# Editing a nanobody against a bacterial DUF6036 protein

The target is a bacterial DUF6036 domain-containing protein, or possibly one domain of it.

Target sequence: MDLIDELAALIKALNDAGVRYALCGGLAMAVHGHPRATQDIDLLIPEEELAKIQQVAETVGFWIPSGRMPFKAKTPLAMEIYRVSKAVGSILIPLDMIIVSPALQQVWESRMDLPLGTIHCPVVSKEGLIRMKTIAGRLRDLADIESLTGAIDEP

The site comprises strand residues Trp63 to Pro65, Arg83, Ala87, Val88 and Ile91 to Pro94, the helical Glu58, and loop residues Met1, Gln39, Gly89 and Ser90. The binder is a 121-residue nanobody, numbered sequentially rather than by an antibody scheme.

Starting sequence: QVQLQESGGGLVQAGGSLRLSCTYSGQTSSIFLLGWFRQAPGKERETVATILYESPRSQYADAVKGRFTISRDNAKDTVYLEMNSLKPEDTAVYYCASYPKYSTSRDFDNWGQGTQVTVSS

Predicted starting complex, target first:
């Protein structure tokens, strides 16, 4: 099982369908030169693209629904995450679709077209990735921010 | 906790058919997804087919699409794999597994012991 192969198939299908999205999360870390172990595919998407992206993802096997996961609901930092999964080998690979919210609008607008092997895909900027991880605030997210910023205060 | 047990494996000639059965028991109301997997010697375990516990929605690996059918009869607590047009490449130990509702893990949490399918040329 190879997460990169699954990502490449998904990205090709999304690009062929002309839908709007941006790669984020741990795989975006790797694209920005900060690889670390990751097991999910994460996309930032406009809400109006959700239905089409779900249809496209199904064509490459991401159809197992895990539902909607609100995060920081009823605050200005609210995020909605919709998960579908693909069974590969003996595990599920999650595809998380994070809906562009007012808090994420600048992240969405600053997305960049970057190479992913032999193809290109839209990826959130390094600054956008820091923003998303700051909002999430998990221990892994804080470590990712340290990696991205190089914020080492040495004597 | 869900317990799973496969049966129906055996030796069959290429072009032949087999029907595998997997009975599930225990806390079966916790099941969200059922699947058939296989592992050939020296290879990694791979997905063959999956089906939702509460709907007929299913999906197949490309290598078996059109030849294999997954189905389920919850009244009998059994999931099936109908295998037609078998090829030597289908030779493997076949496993049944379940995935629970509300899980955040990537792992299927319960597995059967496996049943050997051998397809001779």
């Amino acid at each position: 099982m190879d997460l990169i192969d699954e990502l490449a198939a998904l990205i090709k299908a999304l690009n062929d369908a002309g839908v709007r999205y941006a790669l984020c999360g741990g795989l975006a870390m790797a694209v920005h030169g900060h690889p670390r172990a990751t097991q999910d595919i994460d996309l930032l998407i406009p809400e109006e693209e959700l239905a089409k992206i779900q249809q496209v993802a199904e064509t490459v096997g991401f159809w197992i629904p895990s539902g909607r996961m609100p995060f920081k609901a009823k605050t200005p930092l609210a995020m909605e995450i919709y998960r579908v999964s693909k069974a590969v080998g003996s595990i599920l690979i999650p595809l998380d679709m994070i809906i562009v919210s007012p808090a994420l609008q600048q992240v969405w607008e600053s997305r960049m077209d970057l190479p992913l092997g032999t193809i290109h895909c839209p990826v959130v900027s390094k600054e956008g990735l820091i923003r998303m991880k700051t909002i999430a605030g998990r221990l892994r997210d804080l470590a990712d921010i340290e990696s991205l910023t190089g914020a080492i205060d040495e004597p | 906790q869900v317990q799973l047990q496969e049966s129906g494996g055996g030796l069959v000639q290429a072009g032949g058919s087999l029907r595998l059965s997997c009975t599930y028991s225990g806390q079966t109301s916790s099941i969200f997804l059922l699947g058939w997997f296989r592992q050939a010697p020296g290879k990694e375990r791979e997905t063959v087919a999956t089906i939702l516990y509460e709907s007929p929605r299913s999906q197949y690996a490309d290598a078996v699409k059109g030849r294999f059918t997954i189905s389920r009869d919850n009244a009998k607590d059994t999931v099936y794999l109908e295998m037609n047009s078998l090829k030597p490449e289908d030779t493997a130990v076949y496993y049944c597994a379940s995935y629970p509702k509300y899980s955040t893990s990537r792992d299927f949490d319960n597995w059967g012991q496996g049943t050997q399918v051998t397809v001779s040329s």

This design, for which the model finds no reliable pose, is the first template, meaning the best design so far, on which each trial is built. All structures and outcomes come from computational prediction, and none from an assay.

## 1. L33F

L33F scores below the template. The edit puts an aromatic ring in CDR1, but neither design docks reliably, so no contact explains the decline.

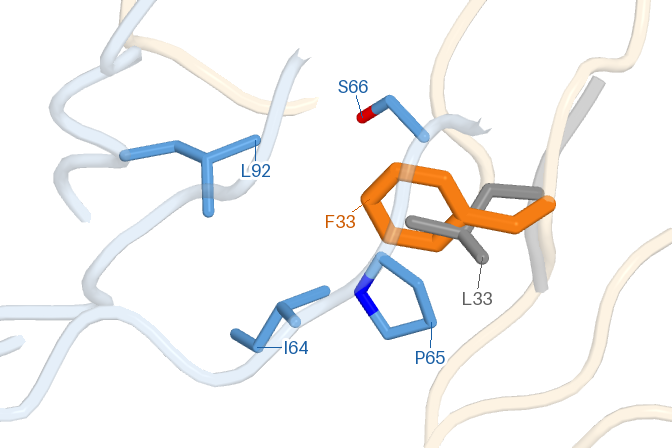
L33F near target Ile64, Pro65 and Leu92, with the old binder laid onto the new pose; the old side chain is gray, the new one orange and target residues blue. In every panel, a dashed line is a polar contact in that particular model; the text counts only contacts that most of the models share.

## 2. L33I/Q59L

The predicted effect of L33I/Q59L is negative. Position 33 branches closer to the backbone and position 59, in CDR2, loses its polar amide. The pose stays uncertain, and neither edit can be singled out.

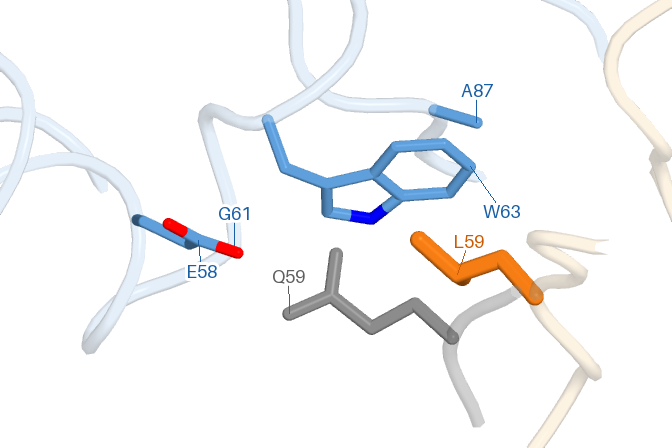
Q59L with target Glu58, Trp63 and Ala87.

## 3. Q59I

With Q59I alone, predicted affinity falls. An aliphatic side chain here thus costs something by itself, although there is no dependable interface to show why.

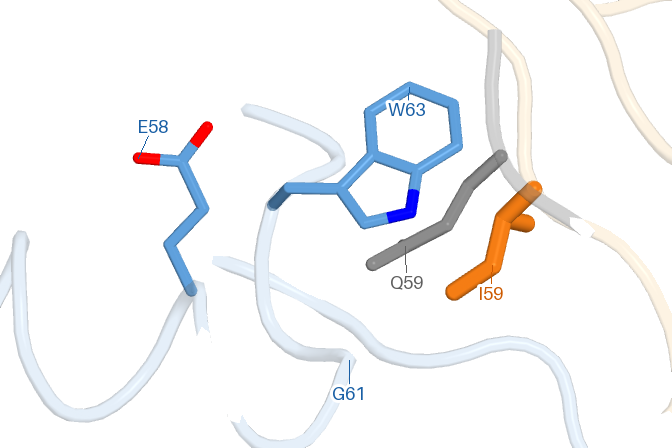
Q59I with target Glu58, Gly61 and Trp63.

## 4. Y99K

Y99K scores below the template. A flexible, positively charged chain replaces an aromatic ring in CDR3, and the binder's placement remains unresolved.

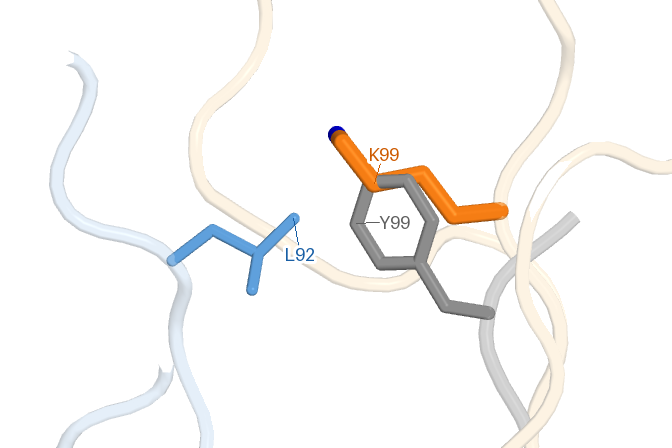
Y99K with target Leu92.

## 5. Y99H/F108L

Predicted affinity falls with Y99H/F108L. Both edits shrink CDR3 side chains, leaving less nonpolar surface to bury, but without a settled pose that explanation is conjecture.

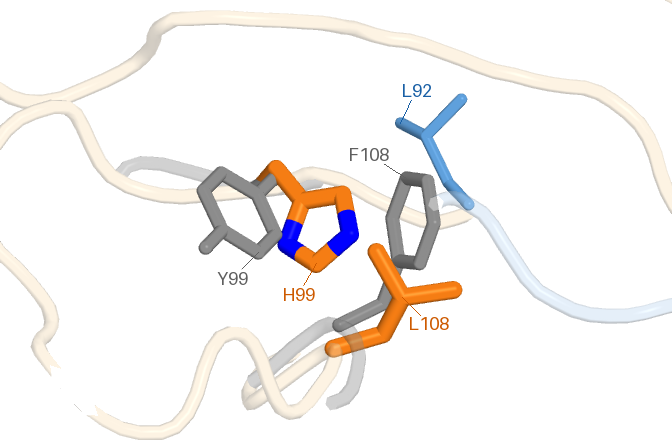
Y99H/F108L with target Leu92, the old binder laid onto the new pose.

## 6. L33G/F108M

For L33G/F108M the predicted effect is negative. One side chain disappears and a rigid ring becomes a flexible thioether, with no trustworthy contacts before or after.

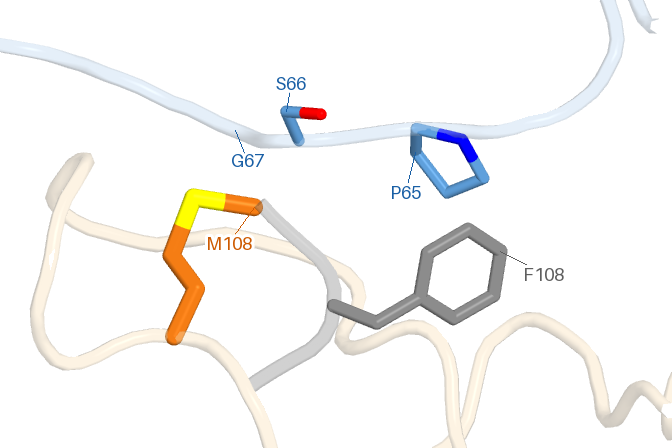
F108M with target Pro65, Ser66 and Gly67, the old binder laid onto the new pose.

## 7. L33W/S58W

L33W/S58W scores below the template. Large indole rings in CDR1 and CDR2 add hydrophobic surface, yet they do not anchor the binder.

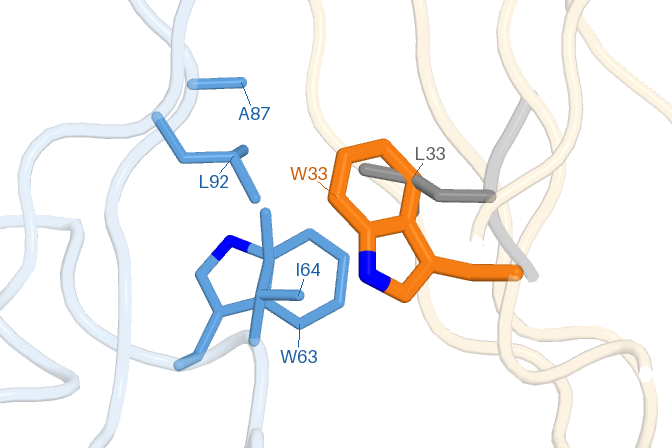
L33W with target Trp63, Ile64, Ala87 and Leu92.

## 8. T50L

T50L scores about level with the template. Exchanging a small polar CDR2 residue for leucine leaves the docking uncertain, and the starting design remains the template.

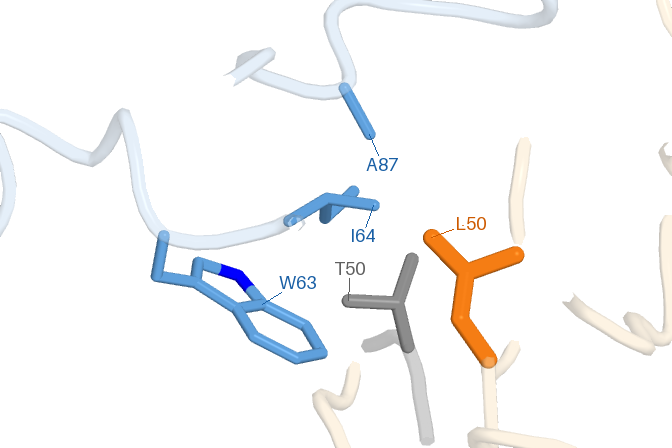
T50L with target Trp63, Ile64 and Ala87.

## 9. F32W/R106Q

With F32W/R106Q predicted affinity rises, and this design becomes the template. A well-defined pose now appears. In CDR1, Trp32 rests against target Pro65 and hydrogen-bonds to its backbone. In CDR3, Gln106 lies against target Gln39, Leu92 and Pro94 and hydrogen-bonds to the backbones of Gln39 and Leu92, while its own backbone also pairs with Leu92.

A neutral amide can both donate and accept hydrogen bonds, which may suit exposed backbone better than arginine does. The two edits arrive together, however, so the credit cannot be divided.

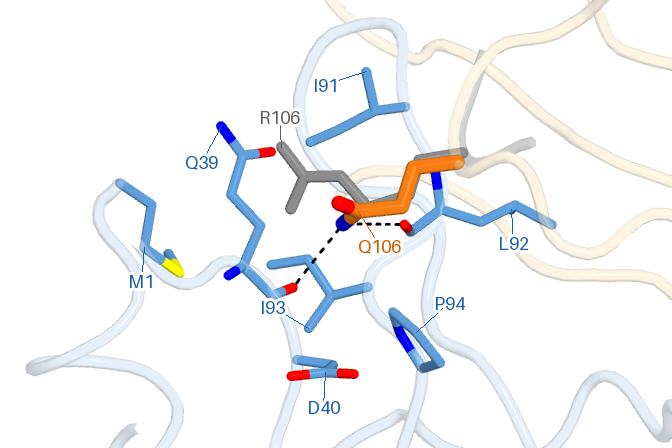
R106Q with target Gln39, Ile91, Leu92 and Pro94.

## 10. Y99R/Q106Y

Y99R/Q106Y scores far below the template, and the pose is no longer reliable. Binder Tyr99 had covered target Leu92, a nonpolar partner poorly suited to a charged arginine. The amide that let Gln106 bond to the target backbone is also gone, and either loss could contribute.

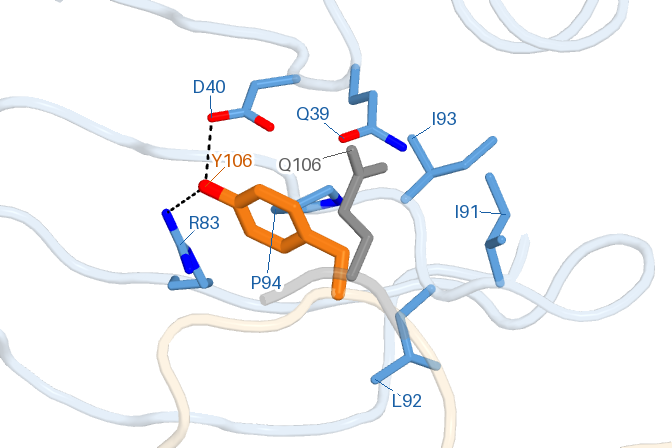
Q106Y with target Gln39, Asp40, Leu92 and Pro94.

## 11. Y102G

The predicted effect of Y102G is positive, and the edit joins the template. Neither residue at this CDR3 position makes lasting contact with the target, but binder Gln106 now also reaches target Ile91. Glycine may let the loop settle more closely, which would be an indirect benefit.

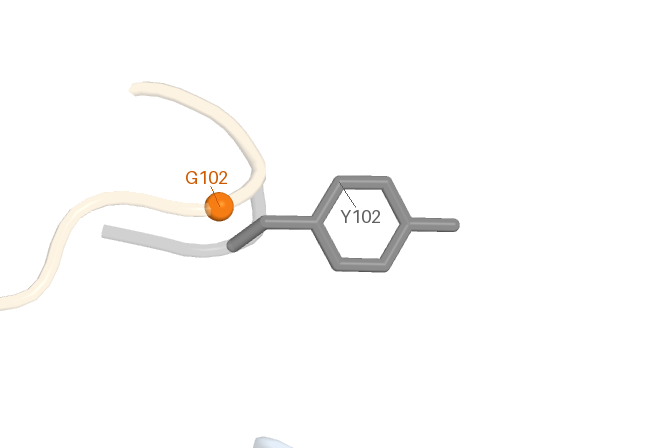
Y102G, with no target residue close enough to be drawn.

## 12. L52W/Q59F

Predicted affinity falls sharply with L52W/Q59F, and the binder loses its defined placement. In the template, Leu52 sits against target Trp63 and Pro65, while Gln59 touches and hydrogen-bonds to Trp63. Two bulky rings may crowd this part of the site.

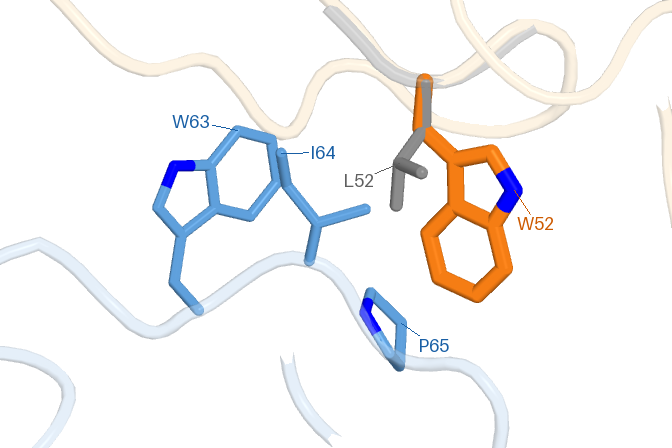
L52W with target Trp63, Ile64 and Pro65, the variant laid onto the earlier pose.

## 13. L33E/T104N

L33E/T104N has a strongly negative predicted effect and leaves no dependable pose. Binder Leu33 had nestled against target Ile64 and Leu92, whereas Thr104, in CDR3, only grazed Arg83. Placing a carboxylate against hydrophobic residues is the likelier cause, though it is not tested alone.

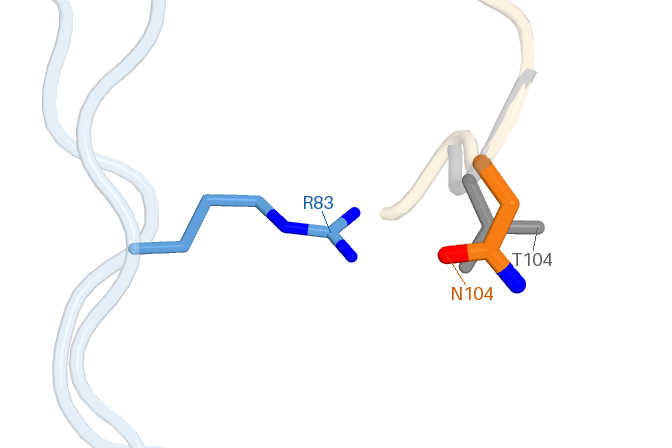
T104N with target Arg83, the variant laid onto the earlier pose.

## 14. L33F/L52I

L33F/L52I scores far below the template, again without a settled pose. Both side chains stay hydrophobic, but they replace leucines fitted to target Ile64 and Leu92 (position 33) and Trp63 and Pro65 (position 52). Shape therefore seems to matter as well as hydrophobicity.

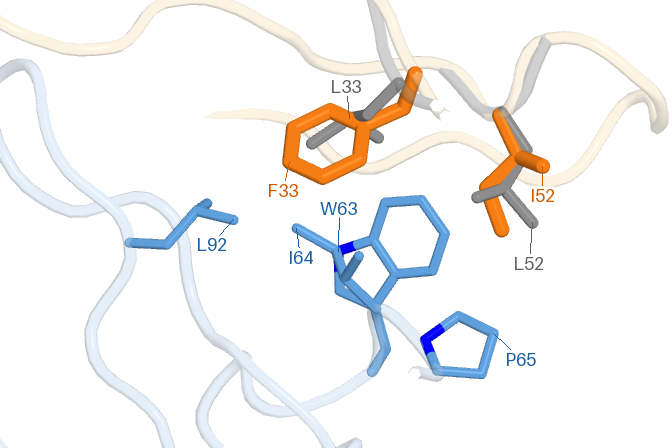
L33F/L52I with target Trp63, Ile64, Pro65 and Leu92, the variant laid onto the earlier pose.

## 15. Q106Y/D107E

Predicted affinity falls with Q106Y/D107E, although the pose holds. Tyr106 keeps the backbone pairing with target Leu92, still meets Gln39 and Pro94, and gains packing and a hydrogen bond with Asp40. It gives up glutamine's side-chain bonds to the target backbone and its packing with Ile91 and Leu92, apparently a poor exchange. Binder position 107 stays peripheral, brushing Ile91 as aspartate and both Ser90 and Ile91 as glutamate.

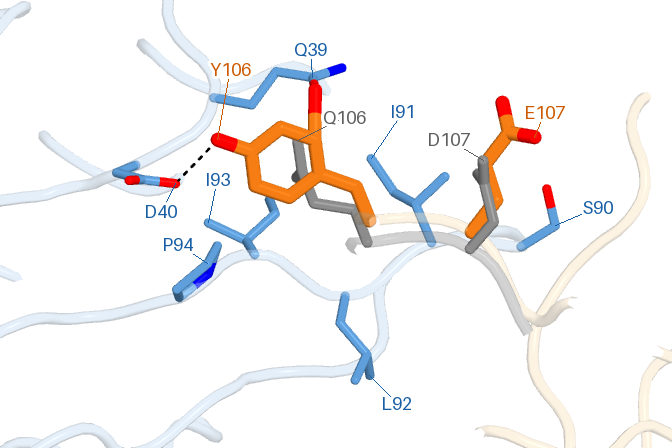
Q106Y/D107E with target Gln39, Asp40, Ser90, Ile91 and Leu92.

## 16. Q59L

On this template, Q59L scores far below its parent and the docking becomes uncertain. Leucine cannot make the hydrogen bond that binder Gln59 forms with target Trp63, and its branched, nonpolar end may fit badly there. The earlier Q59I result points the same way.

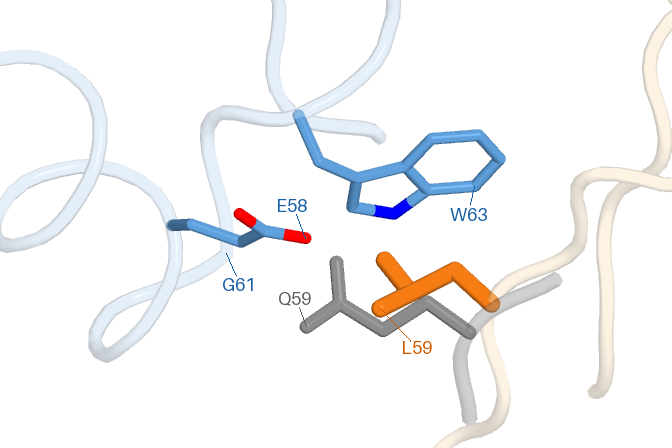
Q59L with target Glu58, Gly61 and Trp63.

## 17. W32F/Q59G

The predicted effect of W32F/Q59G is positive, and both edits are kept. The restored Phe32 lacks tryptophan's hydrogen bond to the backbone of target Pro65, but lies against Ile64 as well as Pro65. Gly59 only skims target Trp63, and framework Glu44 gains a hydrogen bond to the backbone of target Met1.

Neither edit is isolated, but in this combination both lost hydrogen bonds are dispensable. The trouble with leucine, isoleucine and perhaps phenylalanine at position 59 may therefore be ill-fitting nonpolar bulk more than the missing bond.

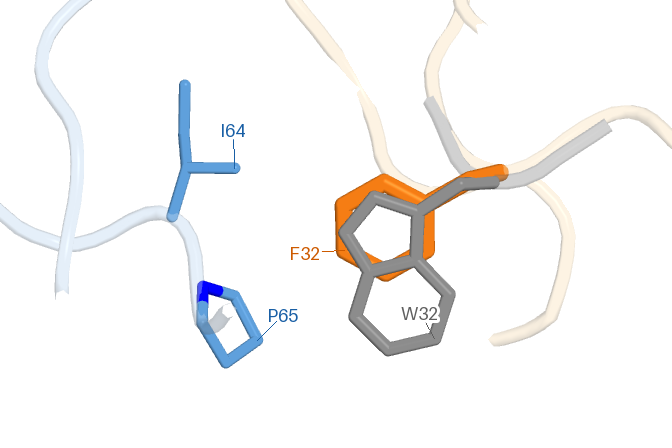
W32F with target Ile64 and Pro65.

## The resulting design

The best design differs from the start by Q59G/Y102G/R106Q. It scores far above the starting nanobody and has a confidently modelled interface.

Final sequence: QVQLQESGGGLVQAGGSLRLSCTYSGQTSSIFLLGWFRQAPGKERETVATILYESPRSGYADAVKGRFTISRDNAKDTVYLEMNSLKPEDTAVYYCASYPKGSTSQDFDNWGQGTQVTVSS

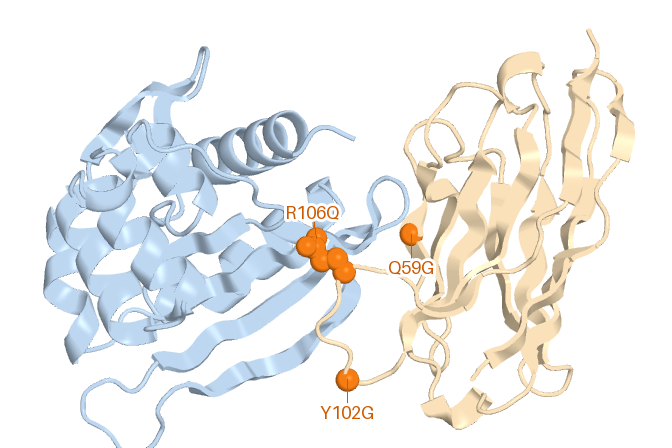
The final complex, with the target pale blue, the binder pale orange and side chains that differ from the start as orange spheres.

## What the target wants from a binder

The predictions favor closely fitted hydrophobic side chains over the target's strands. Binder Phe32, Leu33 and Leu52 together cover target Trp63, Ile64 and Pro65, while Leu33, Tyr99 and Phe108 converge on Leu92, with Phe108 also meeting Ile91. Beside them, glutamine is preferred at position 106, where it bonds to the backbones of target Gln39 and Leu92. Glycine appears suitable at 102 and, alongside Phe32, at 59.

Positions never edited complete the modelled interface. Binder Arg57 forms a salt bridge with target Glu58 and leans on Trp63. Framework Phe37, Arg45, Thr47 and Trp111 surround target Ala87, Gly89 and Ser90, with Thr47 hydrogen-bonding to the Gly89 backbone, and Glu44 reaches Met1.

The predictions disfavor charge at 33 or 99, reshaping the leucines at 33 and 52, shrinking Phe108, large nonpolar residues at 59, and tyrosine at 106. Several of these cautions rest on paired edits, so they are firmer for the combinations than for each position alone.